Researcher: The starting design is an antibody Fv against 4a-hydroxytetrahydrobiopterin dehydratase.

The target: MTERKRCKPCEGGVPKLTPAEAVEQGKETPLWEIDDESLAITRTFKCNRFTDAVELINKIAEIAEDQGHHPDLHLTGYRNLKVLLTTHAISGLSENDFIVAGDIDRVCGS

The design: VH: QVQLVQSGAEVKKPGSSVKVSCKASGYDFSEYRMHWVRQAPGQGLEWIGWIYPLLDAIEYNEKFKGKATITADESTNTAYMELSSLRSEDTAVYYCARAKRTSPDAYWGQGTLVTVSS VL: DIQMTQSPSTLSASVGDRVTITCRSSQSLEVKPNLYYLEWYQQKPGKAPKLLIYKASSLASGVPARFSGSGSGTEFTLTISSLQPDDFATYYCFQQYASPYTFGQGTKVEVK

Here is the predicted structure of the unmutated complex.
């Protein structure tokens, strides 16, 4: 059983992932779309009910608090949840974005 | 129709500052990076930085940190670049551009000439 | 920083000539197989740059088919198959792979 990866603080001065590095990291999280600017990753969930979407938000919140790295959550149309990960301190993608994406995938039973 | 319209030419004295505007229309302003590029007389093109309202993110070419300040006003779909402590070597045409790396379309403002002279 | 070096710096040509401009990067621009964040721009005096080629080989909107881009890794080429009067201009390569984004120094194509 592989140990769960832990997010590390991403302070200024650390370079963001290059487009090639983001593609490589994205192999571990294939359900997440890397944006065309290689600055963010997203995954969209179409839930059955509003309460299912809220429950998913709460599970994601637990992951985010535990890892200390928080996605943007966009709930629209009562059941469409878009989850966006980026690292604001470096204006781009870090390994932390992919770690949290992987944790979210595991909770969702992917 | 996508359009980027920049503010007019400026003549400035050394030591002063200037703020160039770039008003965008015809697209969702927040969804795209806005780049700033300069071209000194008779010289090539030089990337200054970008602003990306969707992610509340800005990136500068290190060469221009402390010289250029990039901002945006989403309520007016306008990007700004302010140049401080102007010197004669800051004389250039300054462009704003929406130039997405995966797009067949690139949109450039008409350019703003900033002339720094005594 | 990724350095972009164009050759030649100036090129004299006649209408109908085949023109080739090269651009070398100091680092690979490959994102994944067959994907490179390399662009070619055309600029005429007093005008903003105009996109010709994106992703190294894809033709931009409204650009005539006589323009083509090729290359991979660290070496890229812009070709004009039959030079037209409208094509006398300065050409720049541009990498959007890694910050700071950088242009080549330019290639001026002028009438012979």
């Amino acid at each position: 059983m592989t140990e769960r990866k832990r997010c590390k603080p991403c302070e200024g001065g650390v370079p963001k992932l290059t487009p090639a590095e983001a593609v490589e990291q994205g192999k571990e999280t294939p359900l997440w779309e890397i944006d065309d600017e290689s600055l963010a990753i997203t995954r969209t969930f179409k839930c059955n009910r509003f309460t299912d979407a809220v429950e998913l938000i709460n599970k994601i919140a637990e992951i985010a608090e535990d890892q200390g790295h928080h996605p943007d959550l966009h709930l629209t149309g009562y059941r469409n949840l878009k989850v966006l990960l980026t690292t604001h301190a470096i204006s781009g993608l870090s390994e932390n974005d992919f770690i949290v994406a992987g944790d979210i995938d595991r909770v969702c039973g992917s | 129709q996508v359009q980027l319209v920049q503010s007019g030419a400026e003549v400035k004295k050394p030591g002063s500052s200037v703020k160039v505007s770039c008003k965008a229309s015809g697209y969702d302003f927040s969804e795209y990076r806005m780049h700033w590029v300069r071209q000194a007389p008779g010289q090539g093109l030089e990337w200054i930085g970008w602003i990306y309202p969707l992610l509340d993110a800005i990136e500068y070419n290190e060469k221009f940190k402390g010289k250029a300040t990039i901002t945006a006003d989403e309520s007016t779909n306008t990007a700004y670049m302010e140049l401080s402590s102007l010197r004669s070597e800051d004389t250039a045409v300054y462009y704003c551009a929406r130039a997405k790396r995966t797009s067949p379309d690139a949109y450039w403002g008409q350019g703003t000439l900033v002339t720094v002279s005594s | 920083d990724i350095q972009m070096t164009q050759s030649p710096s100036t090129l004299s040509a006649s209408v109908g000539d085949r023109v080739t401009i090269t651009c070398r990067s100091s680092q690979s621009l490959e994102v994944k197989p067959n994907l490179y964040y390399l662009e070619w721009y055309q600029q005429k005096p007093g005008k903003a740059p105009k996109l010709l080629i994106y992703k190294a080989s894809s033709l931009a909107s409204g650009v005539p088919a006589r323009f083509s881009g090729s290359g991979s890794g660290t070496e890229f080429t812009l070709t004009i198959s039959s030079l037209q009067p409208d094509d006398f201009a300065t050409y720049y390569c541009f990498q959007q792979y890694a910050s700071p984004y950088t242009f080549g120094q330019g290639t001026k194509v002028e009438v012979k």

How does it sit?

Modeller: Everything said here about binding, structures and outcomes alike, is computed rather than measured. Numbering runs sequentially along each chain.

VH R33 in CDR-H1 and VH K100, R101 and T102 in CDR-H3 meet the target's acidic loop residues D36 and E37. In CDR-H2, VH W50, Y52 and L55 gather around target L39, VH A57 and I58 meet target S91, and VH E59 pairs with target K16. VL V31, Y37 and Y97 surround the target's helical P19.

Researcher: What comes of swapping in VH R33K, VH L55Q and VL V31H?

Modeller: The calculation strongly disfavors them. Originally, VH R33 forms a salt bridge with target E37, VH L55 rests against target L39, A40 and L84, and VL V31 touches target P19. The variant cannot be placed reliably. Polar groups may suit those hydrophobic contacts poorly, but no swap is isolated.

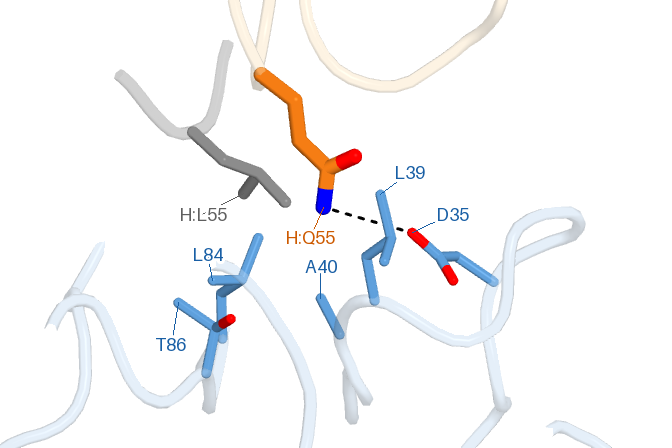
VH L55Q, with the old side chain gray, the new one orange, and target residues including L39, A40 and L84 blue. Each close-up shows one of several predicted models, with close polar atoms joined by dashes; the discussion ignores those that don't recur across predictions.

Researcher: And VH Y52R and L55I with VL S99K?

Modeller: This trial is also heavily disfavored. VH Y52 and L55 normally cover target L39, while VL S99 grazes target K16. No dependable pose emerges, so I can only infer that positive charge beside a leucine or another lysine may be unwelcome.

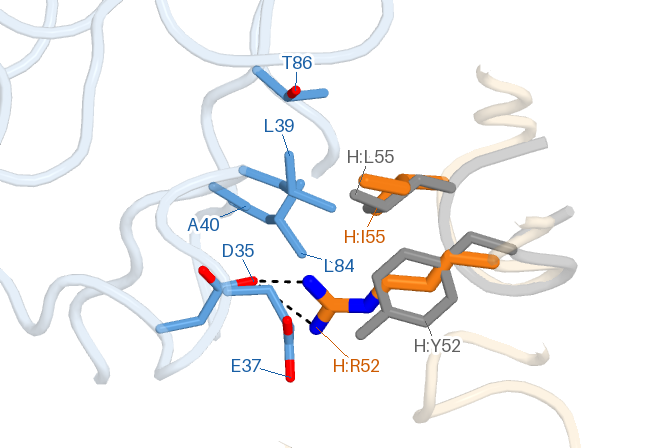
VH L55I and Y52R near target E37, L39, A40 and L84.

Researcher: What about VH P104D?

Modeller: It is disfavored. Neither residue at this CDR-H3 position keeps steady contact with the target, yet VH K100 loses its packing against target D36, and VH R101 its salt bridge to target E37. Replacing a rigid proline with an acid may reshape the loop or compete for its basic side chains.

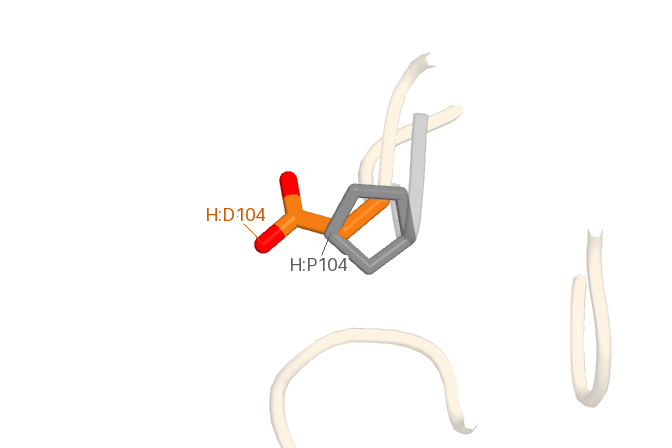
VH P104D, with no target residue close enough to draw.

Researcher: Suppose VH R33K comes with VL V31F and Y97D?

Modeller: That is strongly disfavored. In the reference, still the starting design, VL Y97 in CDR-L3 hydrogen-bonds to target T18 and lies across T18, P19 and A20. Aspartate would probably cover less of that surface, but the variant's placement is uncertain and any of the swaps could contribute.

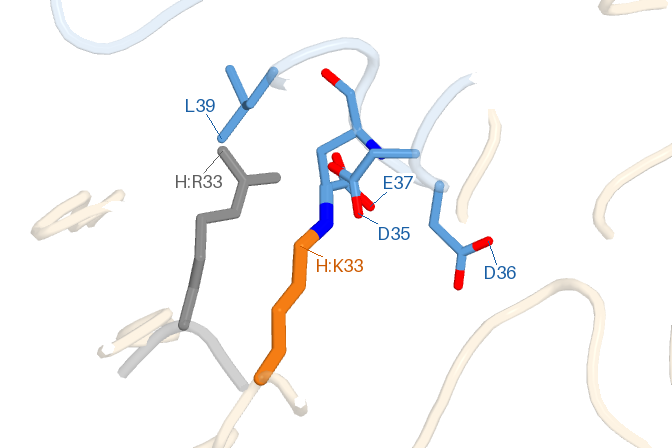
VH R33K beside target D35, D36, E37 and L39.

Researcher: How does VH L55F fare alone?

Modeller: The calculation disfavors it. Phenylalanine keeps leucine's contacts with target L39, A40 and L84 and adds a hydrogen bond from its backbone to target H88. VH R33 also reaches target L39. These gains don't explain the result.

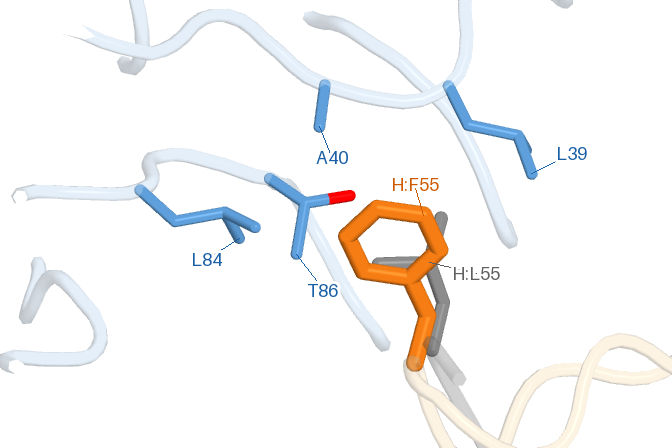
VH L55F with target L39, A40, L84 and T86.

Researcher: And VL Y37H?

Modeller: It is disfavored by a wide margin. This CDR-L1 tyrosine leans on target P19, and with histidine the complex has no trustworthy pose. Aromatic faces suit proline rings, and the smaller, more polar histidine may be a poor substitute.

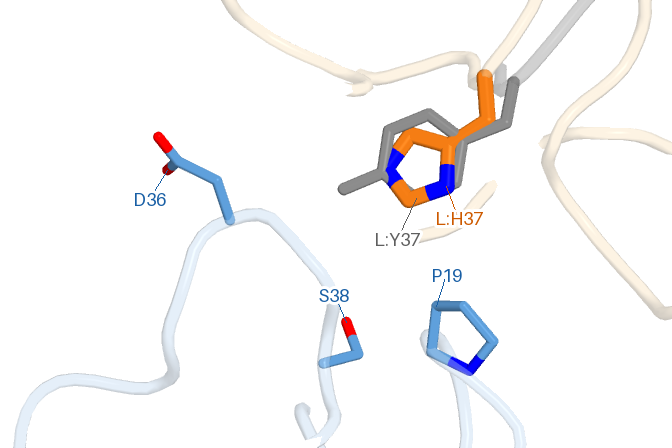
VL Y37H near target P19, D36 and S38.

Researcher: What happens with VH W50G, VL V31I and VL Y97R?

Modeller: Together they are sharply disfavored. VH W50 ordinarily presses against target L39, and both VL residues against target P19. The new contacts cannot be read with confidence. Removing an aromatic ring from each patch is a plausible cause.

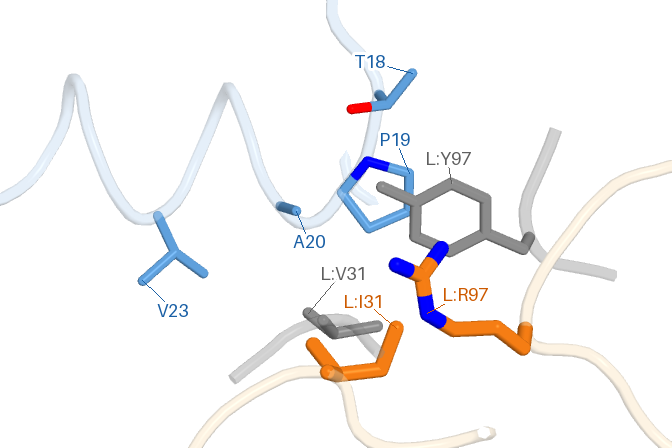
VL Y97R and V31I with target T18, P19, A20 and V23.

Researcher: How about VH L55Y and K100R with VL Y97E?

Modeller: The combination is disfavored. VH Y55 gives up leucine's packing and only brushes target L84 and H88. VH R100 keeps the salt bridge to target D36, adds one to E37 and shifts its packing there, while VH R101 stops packing against E37. VL E97 retains the hydrogen bond to target T18 and contact with P19 and A20, adding a bond to A20's backbone. Lost packing may outweigh the polar gains.

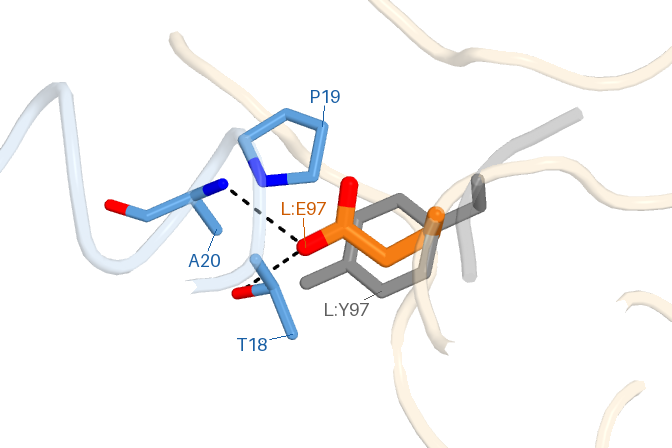
VL Y97E beside target T18, P19 and A20.

Researcher: And VH R33K and E59L with VL Y97N?

Modeller: The calculation heavily disfavors this trial. Leucine cannot reproduce VH E59's salt bridge to target K16, and the other swaps alter partners of target E37 and of T18, P19 and A20. Without a credible pose, their effects stay entangled.

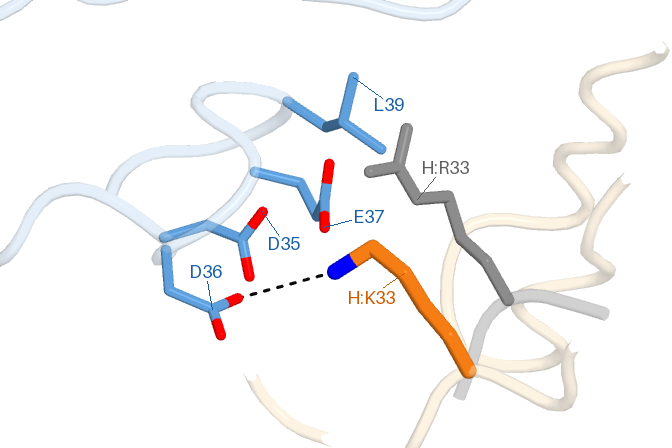
VH R33K near target D36, E37 and L39.

Researcher: What do VH R33I, A99L and K100R do?

Modeller: They are favored, and all three enter the reference. VH I33 still lies against target E37, without arginine's salt bridge. VH L99 skims E37, where alanine had no steady contact. VH R100 keeps the salt bridge to target D36 but not lysine's packing, and VH L55 slips off target A40. Hydrophobic bulk may fit well beside the acidic loop while CDR-H3 supplies the charge, though no single swap can take the credit.

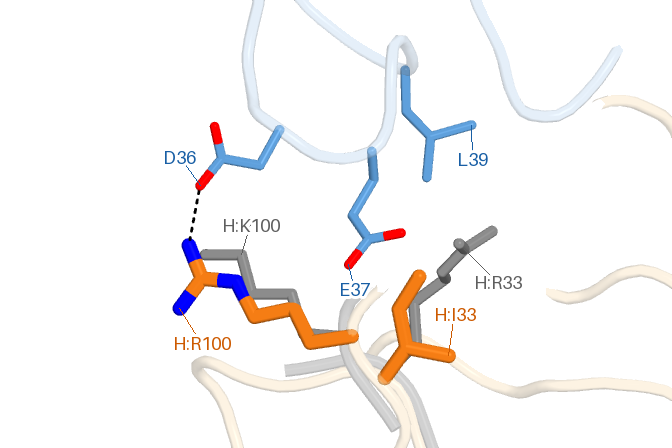
VH K100R and R33I with target D36, E37 and L39.

Researcher: How does VH L55F behave on that reference?

Modeller: Here it is strongly disfavored. The ring keeps target L39 and L84 and regains A40, so contacts again offer no explanation. Losing on both backgrounds suggests that leucine's shape suits this patch better.

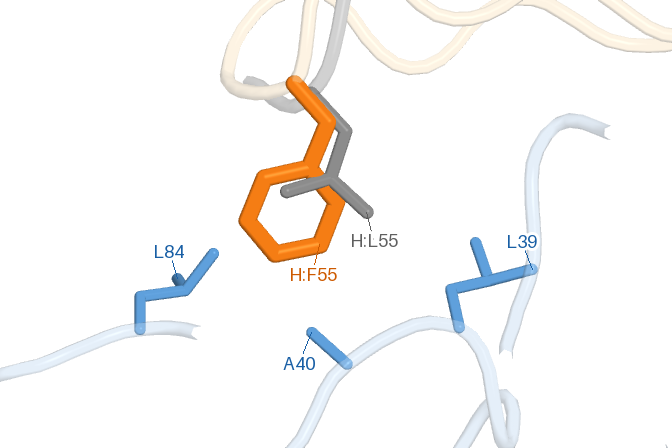
VH L55F against target L39, A40 and L84.

Researcher: And VL V31H by itself?

Modeller: The calculation sharply disfavors it. This CDR-L1 valine sits against target P19, whereas histidine leaves the pose unresolved. A compact nonpolar side chain probably fits the proline better, and this swap may have contributed to the first trial's result.

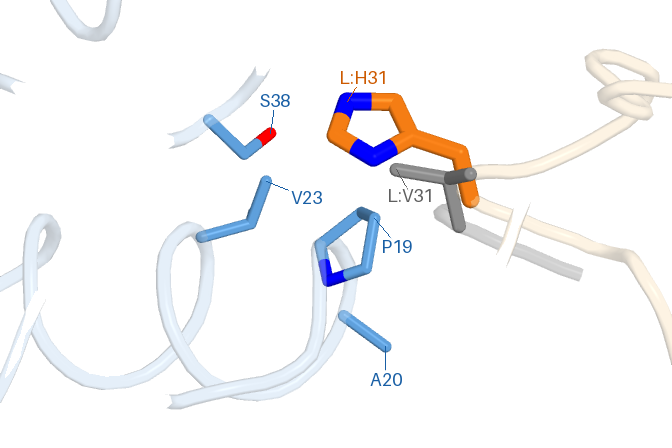
VL V31H near target P19, A20, V23 and S38.

Researcher: What about VH Y52T and T102V with VL Y37N?

Modeller: That set is heavily disfavored. It removes the tyrosines facing target L39 and P19, along with the VH T102 hydroxyl, at a position that hydrogen-bonds to target D36. No reliable arrangement shows what replaces them.

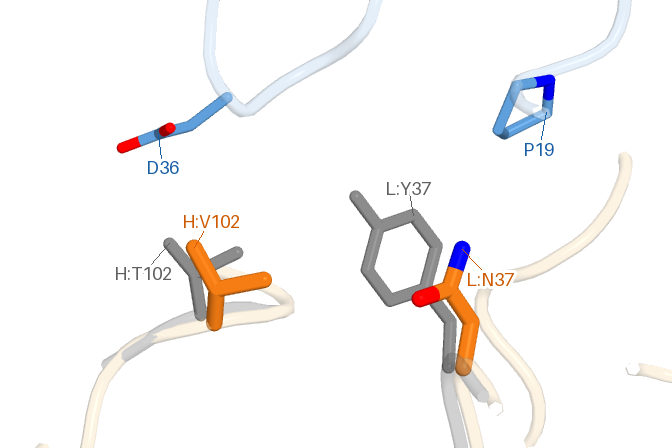
VH T102V and VL Y37N, laid onto the earlier design's pose, with target P19 and D36.

Researcher: And VH T102V alone?

Modeller: It comes out about level, so the reference keeps threonine. The similarly shaped valine stays against target D36 without the hydrogen bond. That bond seems dispensable, which points to one or both tyrosine swaps in the previous trial.

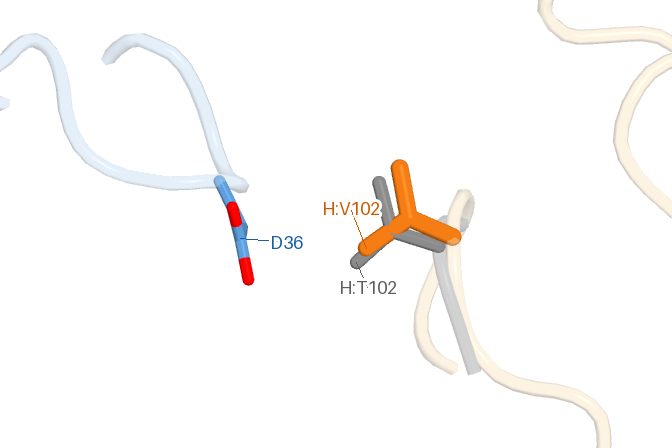
VH T102V beside target D36.

Researcher: What does VL Q96H do?

Modeller: It is favored and joins the reference. Glutamine at this CDR-L3 position has no lasting target contact, and histidine only just reaches target E37. VH L55 regains target A40, while VH R101 loses its salt bridge to target E37. The Fv may settle a little differently, but the contacts give no clear cause.

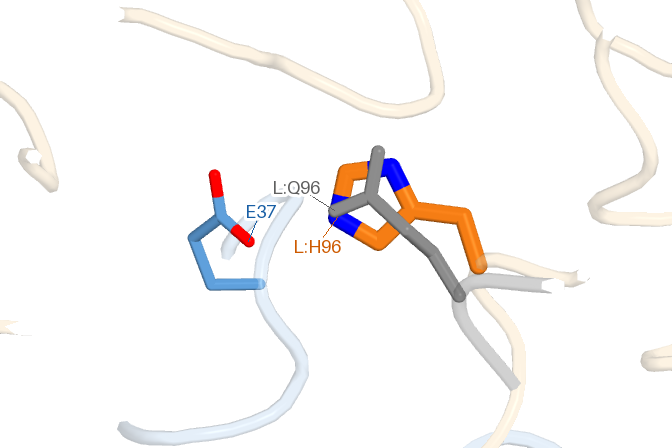
VL Q96H beside target E37.

Researcher: Which design is best overall?

Modeller: The one carrying VH R33I, A99L and K100R with VL Q96H. The calculation strongly favors it over the start and predicts its interface confidently.

Its sequence: VH: QVQLVQSGAEVKKPGSSVKVSCKASGYDFSEYIMHWVRQAPGQGLEWIGWIYPLLDAIEYNEKFKGKATITADESTNTAYMELSSLRSEDTAVYYCARLRRTSPDAYWGQGTLVTVSS VL: DIQMTQSPSTLSASVGDRVTITCRSSQSLEVKPNLYYLEWYQQKPGKAPKLLIYKASSLASGVPARFSGSGSGTEFTLTISSLQPDDFATYYCFQHYASPYTFGQGTKVEVK

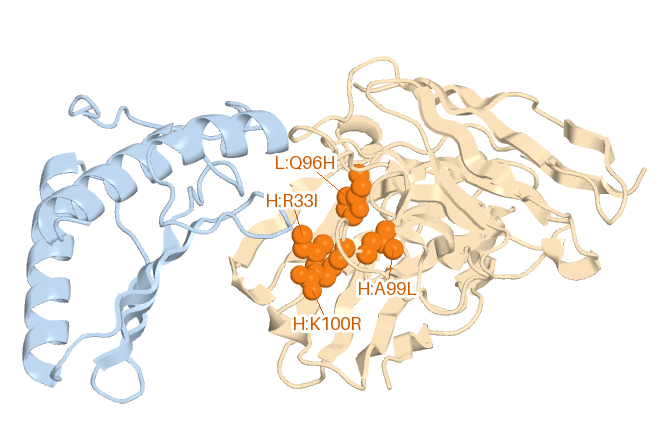
The final complex, with the target pale blue, the binder pale orange, and side chains that differ from the start as orange spheres.

Researcher: So what does this target want from a binder?

Modeller: The predictions favor two well-covered nonpolar patches. Target L39 takes aromatic VH W50 and Y52 plus aliphatic VH L55, and target P19 takes compact VL V31 plus aromatic VL Y37 and Y97.

At target D36 and E37, they favor basic VH R100 and R101, accompanied by hydrophobic VH I33 and L99 and by VL H96, with threonine or valine at VH 102. Acidic VH E59 still pairs with target K16, and VH A57 and the I58 backbone still meet target S91, though none is tested alone.

Avoid phenylalanine at VH 55, histidine at VL 31 or 37, aspartate at VH 104, and combinations that strip away the interface's aromatic rings. Extra hydrogen bonds or salt bridges do not by themselves mean better predicted binding.